# Mutating a minibinder against an mRNA interferase

The target is an mRNA interferase, or possibly one domain of it: MRKAIRRGDLFYADLNPVVGSEQGGIRPVLVIQNDVGNHFSPTVVAAAITSRKAKNSLPTHILLENVPGLTPTSLLLLEQLRTIDRKRLRGYIGRISKEKMLEVDAALAISIGIGYPNERRTHNV

The starting binder has 64 residues: DDDEYTEEDRAESIREVGREIAAGPGTPEEREESKAFYRAFIEHARRTADLEAEFRRADRVLAQ

Predicted complex (target, then binder):
Amino acid sequence: MRKAIRRGDLFYADLNPVVGSEQGGIRPVLVIQNDVGNHFSPTVVAAAITSRKAKNSLPTHILLENVPGLTPTSLLLLEQLRTIDRKRLRGYIGRISKEKMLEVDAALAISIGIGYPNERRTHNV
Amino acid sequence: DDDEYTEEDRAESIREVGREIAAGPGTPEEREESKAFYRAFIEHARRTADLEAEFRRADRVLAQ
């Protein structure tokens, strides 16, 4: 029936419809929602993954190299967060490592504006 | 235990994603990207599973 969904899982997802610069289509996503939510909610929060090289690097981009089931060079876009119904999830791909999830956590905090006080950044020159 | 990802689940993933890609949704760029990911997924699956029928279907999808 329904597979367990856990933080750090990679799935294909149907992200259509989208508008503008949103990442759409059938593509891998990384589940970033906590596991209590993953267990009890009909929705998950996920971040889009692209095979294309970013024109400009952002602190919210995490490079995924040689992850099984993904293109050899893939980019996780932690500014492309979506709340999606579990029905949008298609095929399970795998999980990223716990070490990589630590990098994801840091980039996610940047993306949603927590844990990085602005005053310190403006004085570091 | 009951949530273990099985070879049949892998086969269903290959078929389901293949059907979505074959239907051709999205812009030309999105379609090419989806195929690139699917190719990588299939390459990995070939190393870890014996699903020749699914792999033949996937090859046809990737060739279109």
């Amino acid at each position: 029936m329904r597979k367990a969904i856990r933080r750090g899982d990679l799935f294909y997802a149907d992200l259509n419809p989208v508008v503008g610069s949103e990442q759409g289509g059938i593509r891998p996503v990384l589940v970033i929602q906590n596991d209590v939510g993953n267990h009890f909610s009909p929705t998950v929060v996920a971040a889009a993954i692209t095979s294309r090289k970013a024109k400009n690097s952002l602190p919210t981009h995490i490079l995924l190299e040689n992850v099984p089931g993904l293109t050899p060079t893939s980019l996780l876009l932690l500014e492309q967060l979506r709340t999606i119904d579990r029905k949008r999830l298609r095929g399970y791909i795998g999980r990223i490592s716990k070490e990589k999830m630590l990098e994801v956590d840091a980039a996610l905090a940047i993306s949603i504006g927590i844990g990085y006080p602005n005053e310190r950044r403006t004085h570091n020159v | 235990d009951d949530d273990e990802y099985t070879e049949e689940d892998r086969a269903e993933s290959i078929r389901e994603v293949g059907r979505e890609i074959a239907a051709g949704p999205g812009t030309p760029e999105e379609r090419e990207e989806s195929k690139a990911f699917y190719r990588a997924f299939i390459e990995h699956a070939r190393r870890t599973a014996d699903l020749e029928a699914e792999f033949r279907r996937a090859d046809r999808v990737l060739a279109q």

The site includes the target's strand residues Y12, I26, P28 and I93, which offer nonpolar surface, and the stretch from R90 to Y92. Target R27, T50, S51 and R52 form a polar, positively charged patch, and a loop runs from P68 to T71. The binder meets these with two helices and its N-terminal tail.

Every structure and every effect on binding here is computed, not measured. Each mutant is made from the baseline, the best design so far, and compared with it.

## E33R and H44L

If the binder is given E33R and H44L, it is predicted to bind far worse. In helix 2, binder E33 forms salt bridges with target R27 and R52, while H44 rests against target P68 and G69. The mutant cannot be placed reliably. Charge repulsion is a plausible cause, but this pair does not separate the two mutations.

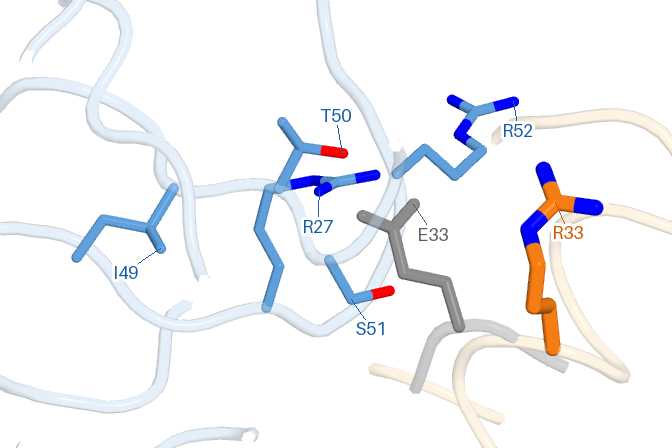
E33R, laid onto the earlier design's pose, with the old side chain gray, the new one orange and target residues including R27 and R52 blue. Throughout, dashed lines are the polar contacts of just the one model drawn; some don't hold up in repeat predictions, and the text doesn't count them.

## A40G

Predicted affinity for A40G is lower than the baseline's. Binder A40, in helix 2, touches target L70 and T71, and the mutant's position is uncertain. Glycine removes the methyl group and tends to loosen helices, either of which could explain the loss.

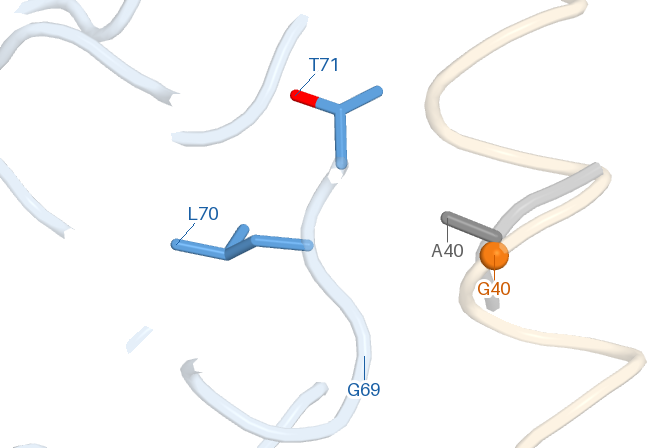
A40G beside target G69, L70 and T71.

## E33R

According to the structural model, E33R alone greatly decreases binding. Besides its salt bridges, binder E33 hydrogen-bonds to target T50 and S51. Again no dependable complex emerges, so the damage does not require H44L. A long, positive side chain probably fits poorly beside target R27 and R52.

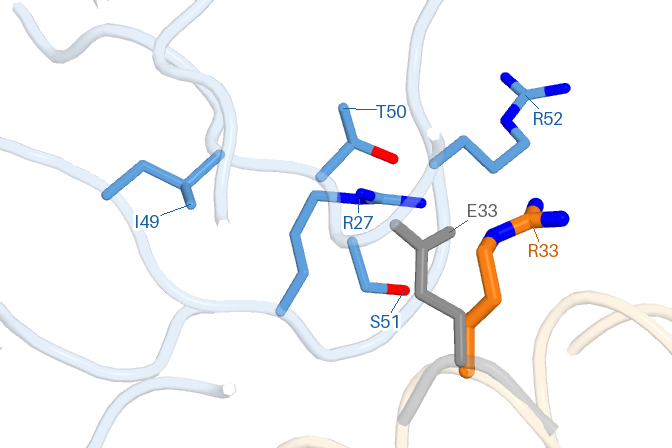
E33R with target R27 and I49 to R52.

## Y38M

The Y38M mutant is predicted to bind worse. Binder Y38, in helix 2, hydrogen-bonds to target Y12 through its backbone, which methionine could also do. With no trustworthy placement for the mutant, the contacts leave this result unexplained.

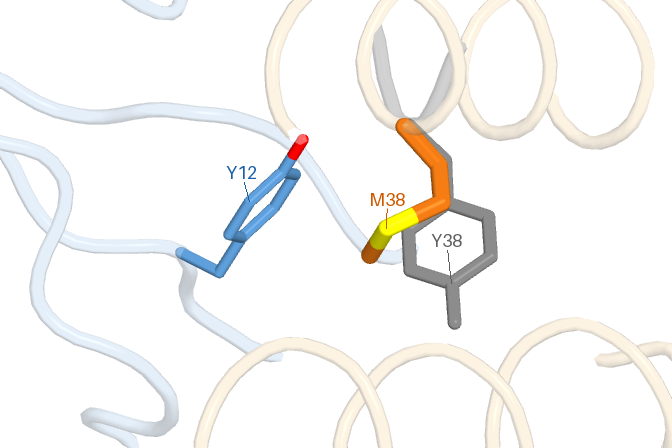
Y38M beside target Y12.

## S34D

Given S34D, the binder is expected to bind much more weakly. Binder S34, in helix 2, hydrogen-bonds to the backbone of target I26. The mutant's contacts are uncertain, but aspartate is larger, charged and unable to donate a side-chain hydrogen bond, so it may not suit such a close approach.

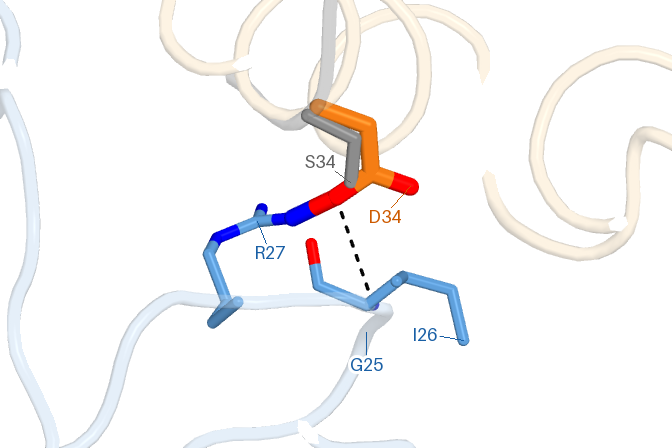
S34D with target G25, I26 and R27.

## E30R

For E30R, computed affinity falls below the baseline's. Binder E30, in helix 2, lies against target G24. Arginine keeps that contact and hydrogen-bonds to the backbone of target E22, but brings positive charge near target R27, which may outweigh the gain. Elsewhere, binder Y5 gains contact with target F11 and loses its hydrogen bond to Y92.

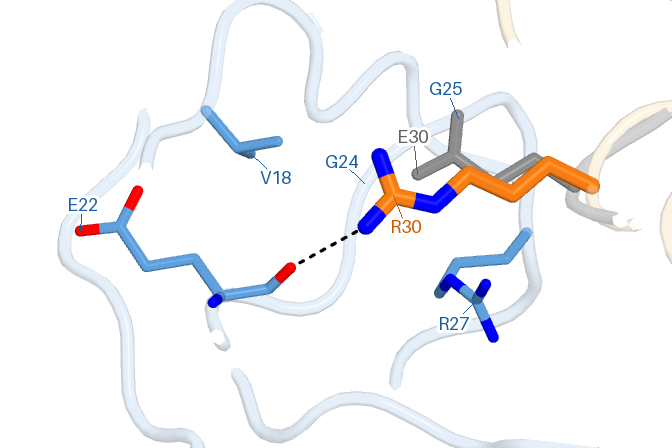
E30R with target E22, G24 and R27.

## S13T

In the model, S13T increases binding, and this mutant replaces the starting design as the baseline. Binder S13, in helix 1, touches target G91. Threonine keeps that contact, reaches target Y12 and hydrogen-bonds to the backbone of Y92, although binder A40 loses touch with target L70. The extra methyl group probably fills space beside the Y12 ring while the hydroxyl remains available for bonding.

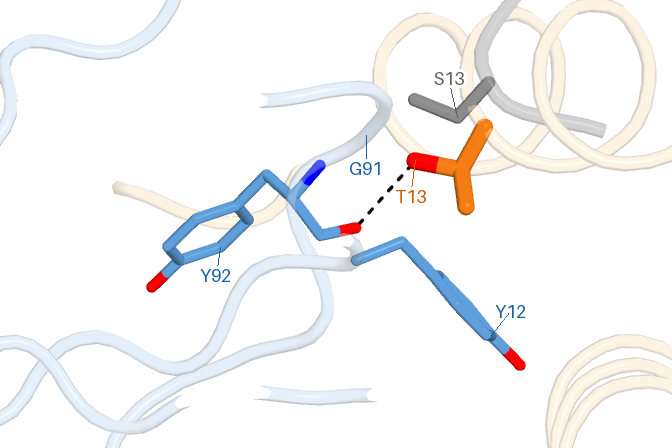
S13T with target Y12, G91 and Y92.

## E20V and E30D

The mutant with E20V and E30D is expected to bind better, and both mutations are carried forward. In helix 1, binder E20 forms a salt bridge with target R90 but sits near the target's like-charged D14. Valine gives up both interactions and keeps contact with target I26. Binder D30 still touches target G24 and gains a salt bridge with R27. Relief of repulsion, the new charge pair or both may be responsible.

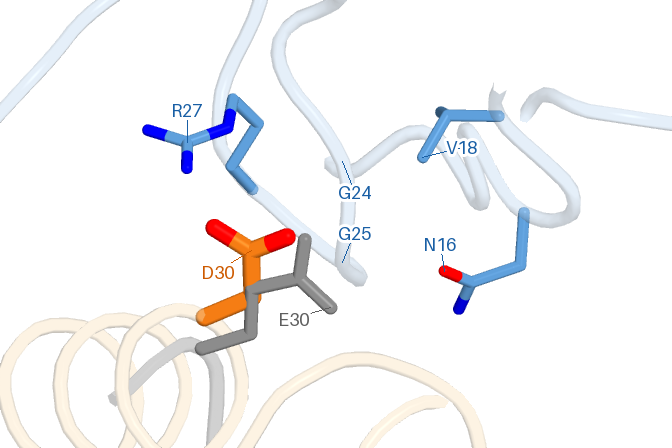
E30D with target G24, G25 and R27.

## G26I, E29R and E33I

With G26I, E29R and E33I, the binder is predicted to bind worse. The isoleucine at binder loop position 26 reaches target G25, while R29 in helix 2 sets a positive charge near target R52. Binder I33 touches target R27 and R52 but loses the glutamate's salt bridge and hydrogen bonds, and binder T13 loses its bond to target Y92. A poorer match to the positive patch is a reasonable inference, though no mutation is isolated.

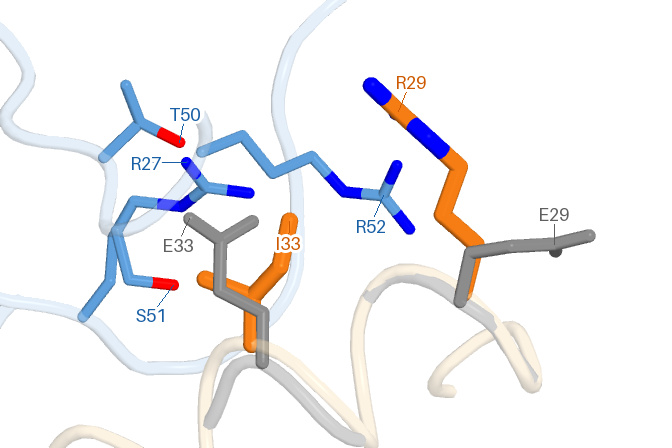
E33I and E29R with target R27, T50, S51 and R52.

## E16S

Modelled affinity for E16S is similar to that of the baseline, which stays. Binder E16, in helix 1, leans on target R90 but no longer makes the salt bridge seen in the starting design. Serine keeps the contact and adds a hydrogen bond to R90's backbone, apparently an even trade.

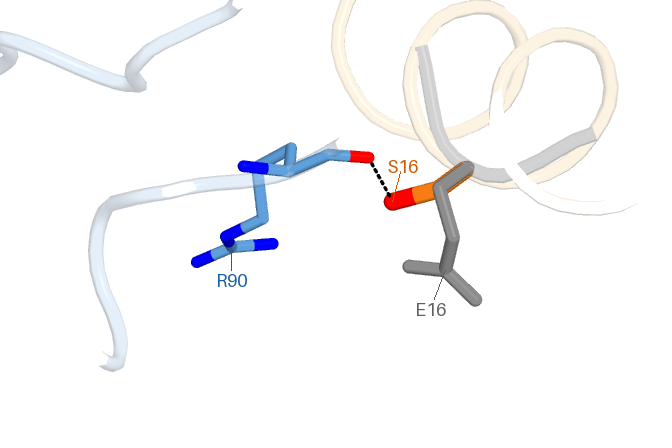
E16S beside target R90.

## F37T and F41Y

The model indicates that F37T with F41Y decreases binding. In helix 2, binder F37 nestles among target Y12, P28, I49, T50, S51 and T71. Threonine retains only the P28 contact and the backbone hydrogen bond to Y12. Binder Y41 touches target Y12, G69 and I93, just as F41 does. Losing the ring at 37 therefore seems the likelier cause, although neither mutation is tested alone.

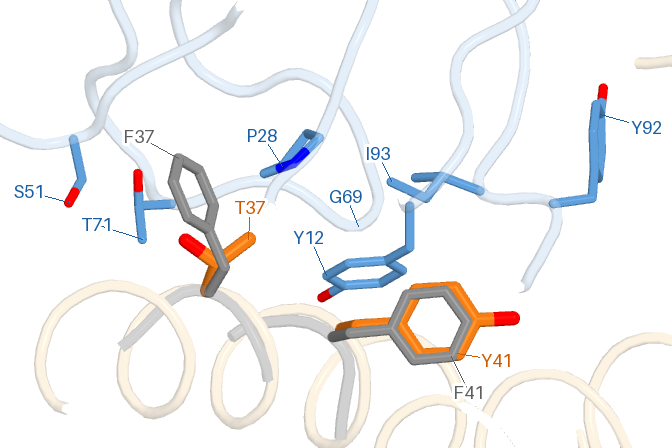
F37T and F41Y with target Y12, P28, T71 and I93.

## D3Y

The D3Y mutant is predicted to bind about as well as the baseline and is not kept. In the binder's tail, a salt bridge with target R6 gives way to contact with target A4. The two may roughly offset each other.

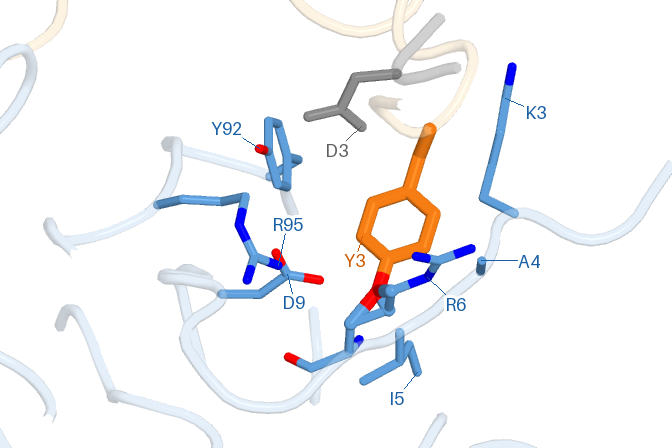
D3Y with target A4, R6 and R95.

## E4D

If given E4D, the binder is expected to bind no differently, so E4 stays. Either acid at this tail position only grazes target K3, which probably leaves little for a shorter side chain to change.

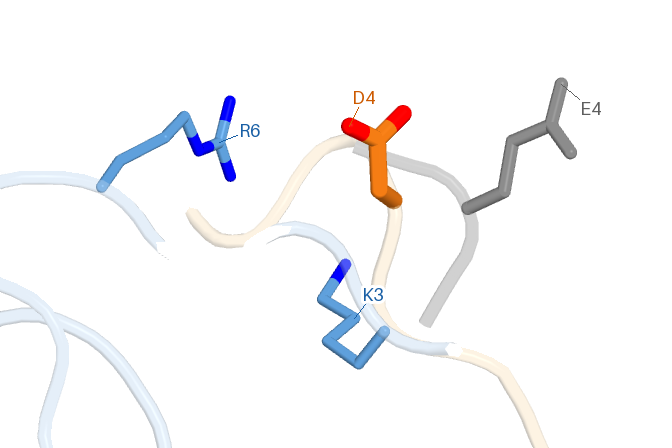
E4D near target K3 and R6.

## T13S and I21V

With T13S and I21V, predicted affinity is far lower than the baseline's. Binder S13 keeps the hydrogen bond to target Y92 but loses contact with Y12. Position 21, also in helix 1, only brushes target I26 before and after, yet binder V17 loses its contact with I26. New contacts, including a salt bridge from binder E16 to target R90, do not compensate. This fits a role for threonine's methyl group, though I21V may share responsibility.

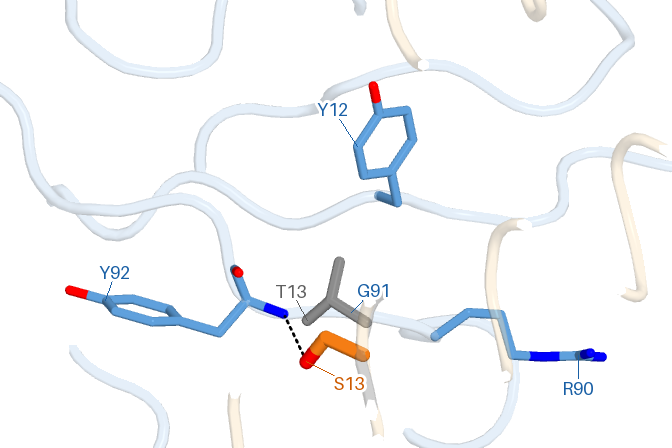
T13S with target Y12 and R90 to Y92.

## V17W, S34F and Y38V

According to the model, combining V17W, S34F and Y38V sharply decreases binding. Binder V17, in helix 1, touches target Y12 and I26, while S34 and Y38 hydrogen-bond to target I26 and Y12, respectively. No reliable arrangement is found for the mutant. Two large rings may crowd this closely fitted region, but the individual effects are unknown.

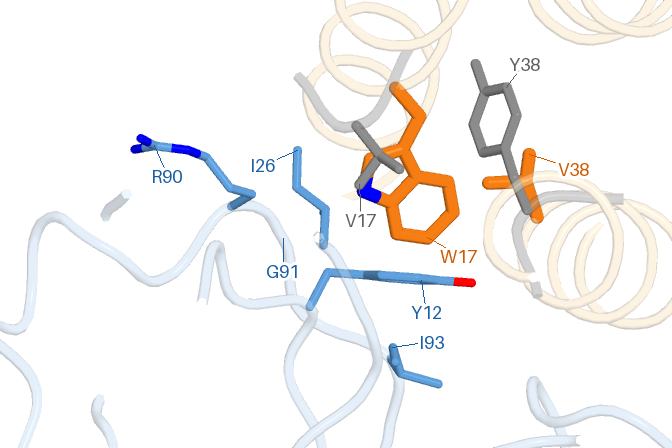
V17W and Y38V with target Y12, I26 and I93.

## Y5P, E16S and T48V

The mutant with Y5P, E16S and T48V is predicted to bind better, and all three are kept. Binder P5 preserves the tyrosine's contact with target Y92, and S16 again bonds to the backbone of target R90. Position 48, in helix 2, has no lasting target contact either way. Meanwhile, binder D3 gains a backbone hydrogen bond to target Y92 and a salt bridge with R95. Proline restricts the backbone and may steer the tail toward these partners. E16S alone makes little predicted difference, but the gain cannot be assigned to any one mutation.

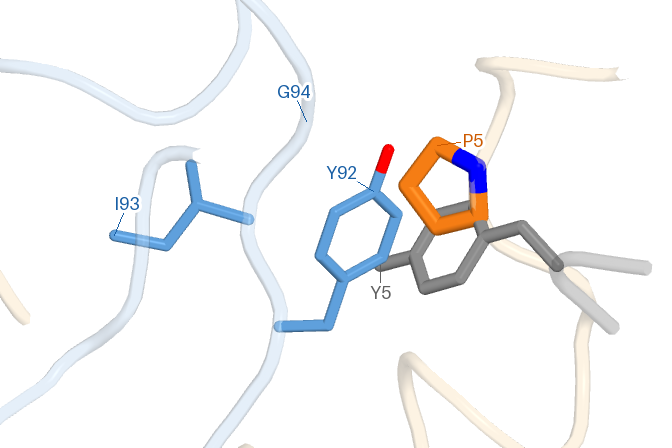
Y5P with target Y92, I93 and G94.

## E4I, D30N and E33Q

Given E4I, D30N and E33Q, the binder is predicted to bind worse, and the baseline stays. Binder position 4 remains at the fringe, skimming target Y92 before and R2 after. Binder N30 and Q33 both hydrogen-bond to target R27, but neither keeps its acid's salt bridges with R27 and R52. Elsewhere, binder E29 gains a salt bridge with target R52, and binder D2 a backbone hydrogen bond to target R2. Because the amides resemble the acids in size, lost negative charge is the likeliest explanation, though none of the three mutations is tested alone.

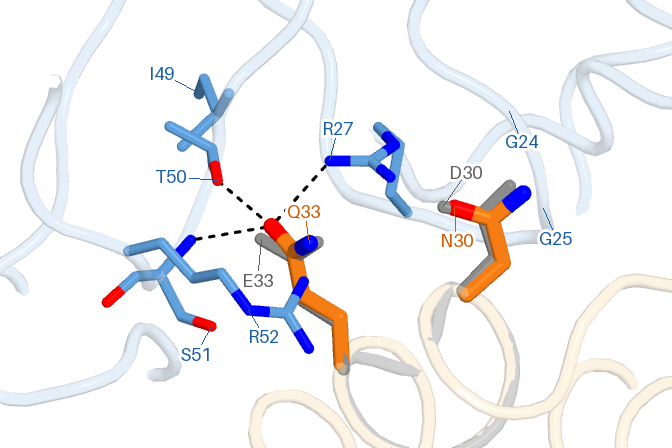
E33Q and D30N with target G24, R27, T50, S51 and R52.

## What this target wants from a binder

The best design carries Y5P, S13T, E16S, E20V, E30D and T48V: DDDEPTEEDRAETIRSVGRVIAAGPGTPEDREESKAFYRAFIEHARRVADLEAEFRRADRVLAQ

Its interface is modelled with confidence, and it is predicted to bind far better than the starting design.

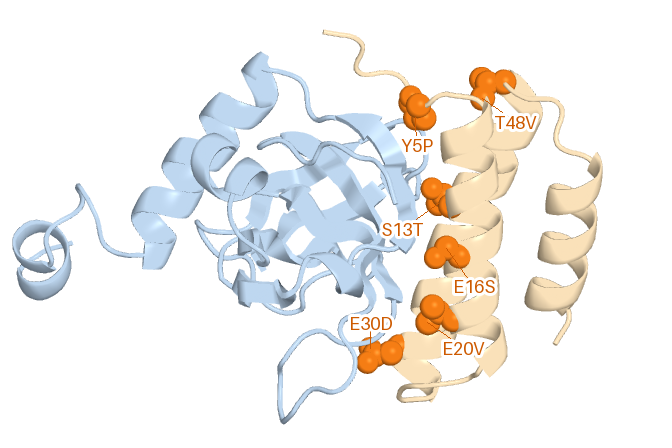
The final complex, with the target pale blue, the binder pale orange and side chains that differ from the start as orange spheres.

The predictions favor acidic side chains facing target R27 and R52, with glutamate at binder position 33 and aspartate at 30. Around target Y12 and I26, they favor close nonpolar contact, supplied by binder F37, F41, V17, V20 and the methyl group of T13. They also prefer serine to aspartate at 34, tyrosine to methionine at 38 and alanine to glycine at 40. Positions 3, 4 and 16 tolerate the single mutations tried.

The predictions argue against positive charge at binder positions 30 and 33. Less firmly, since these mutations come only in combination, they also disfavor neutralizing those acids, removing the ring at 37 and placing bulky rings at 17 and 34.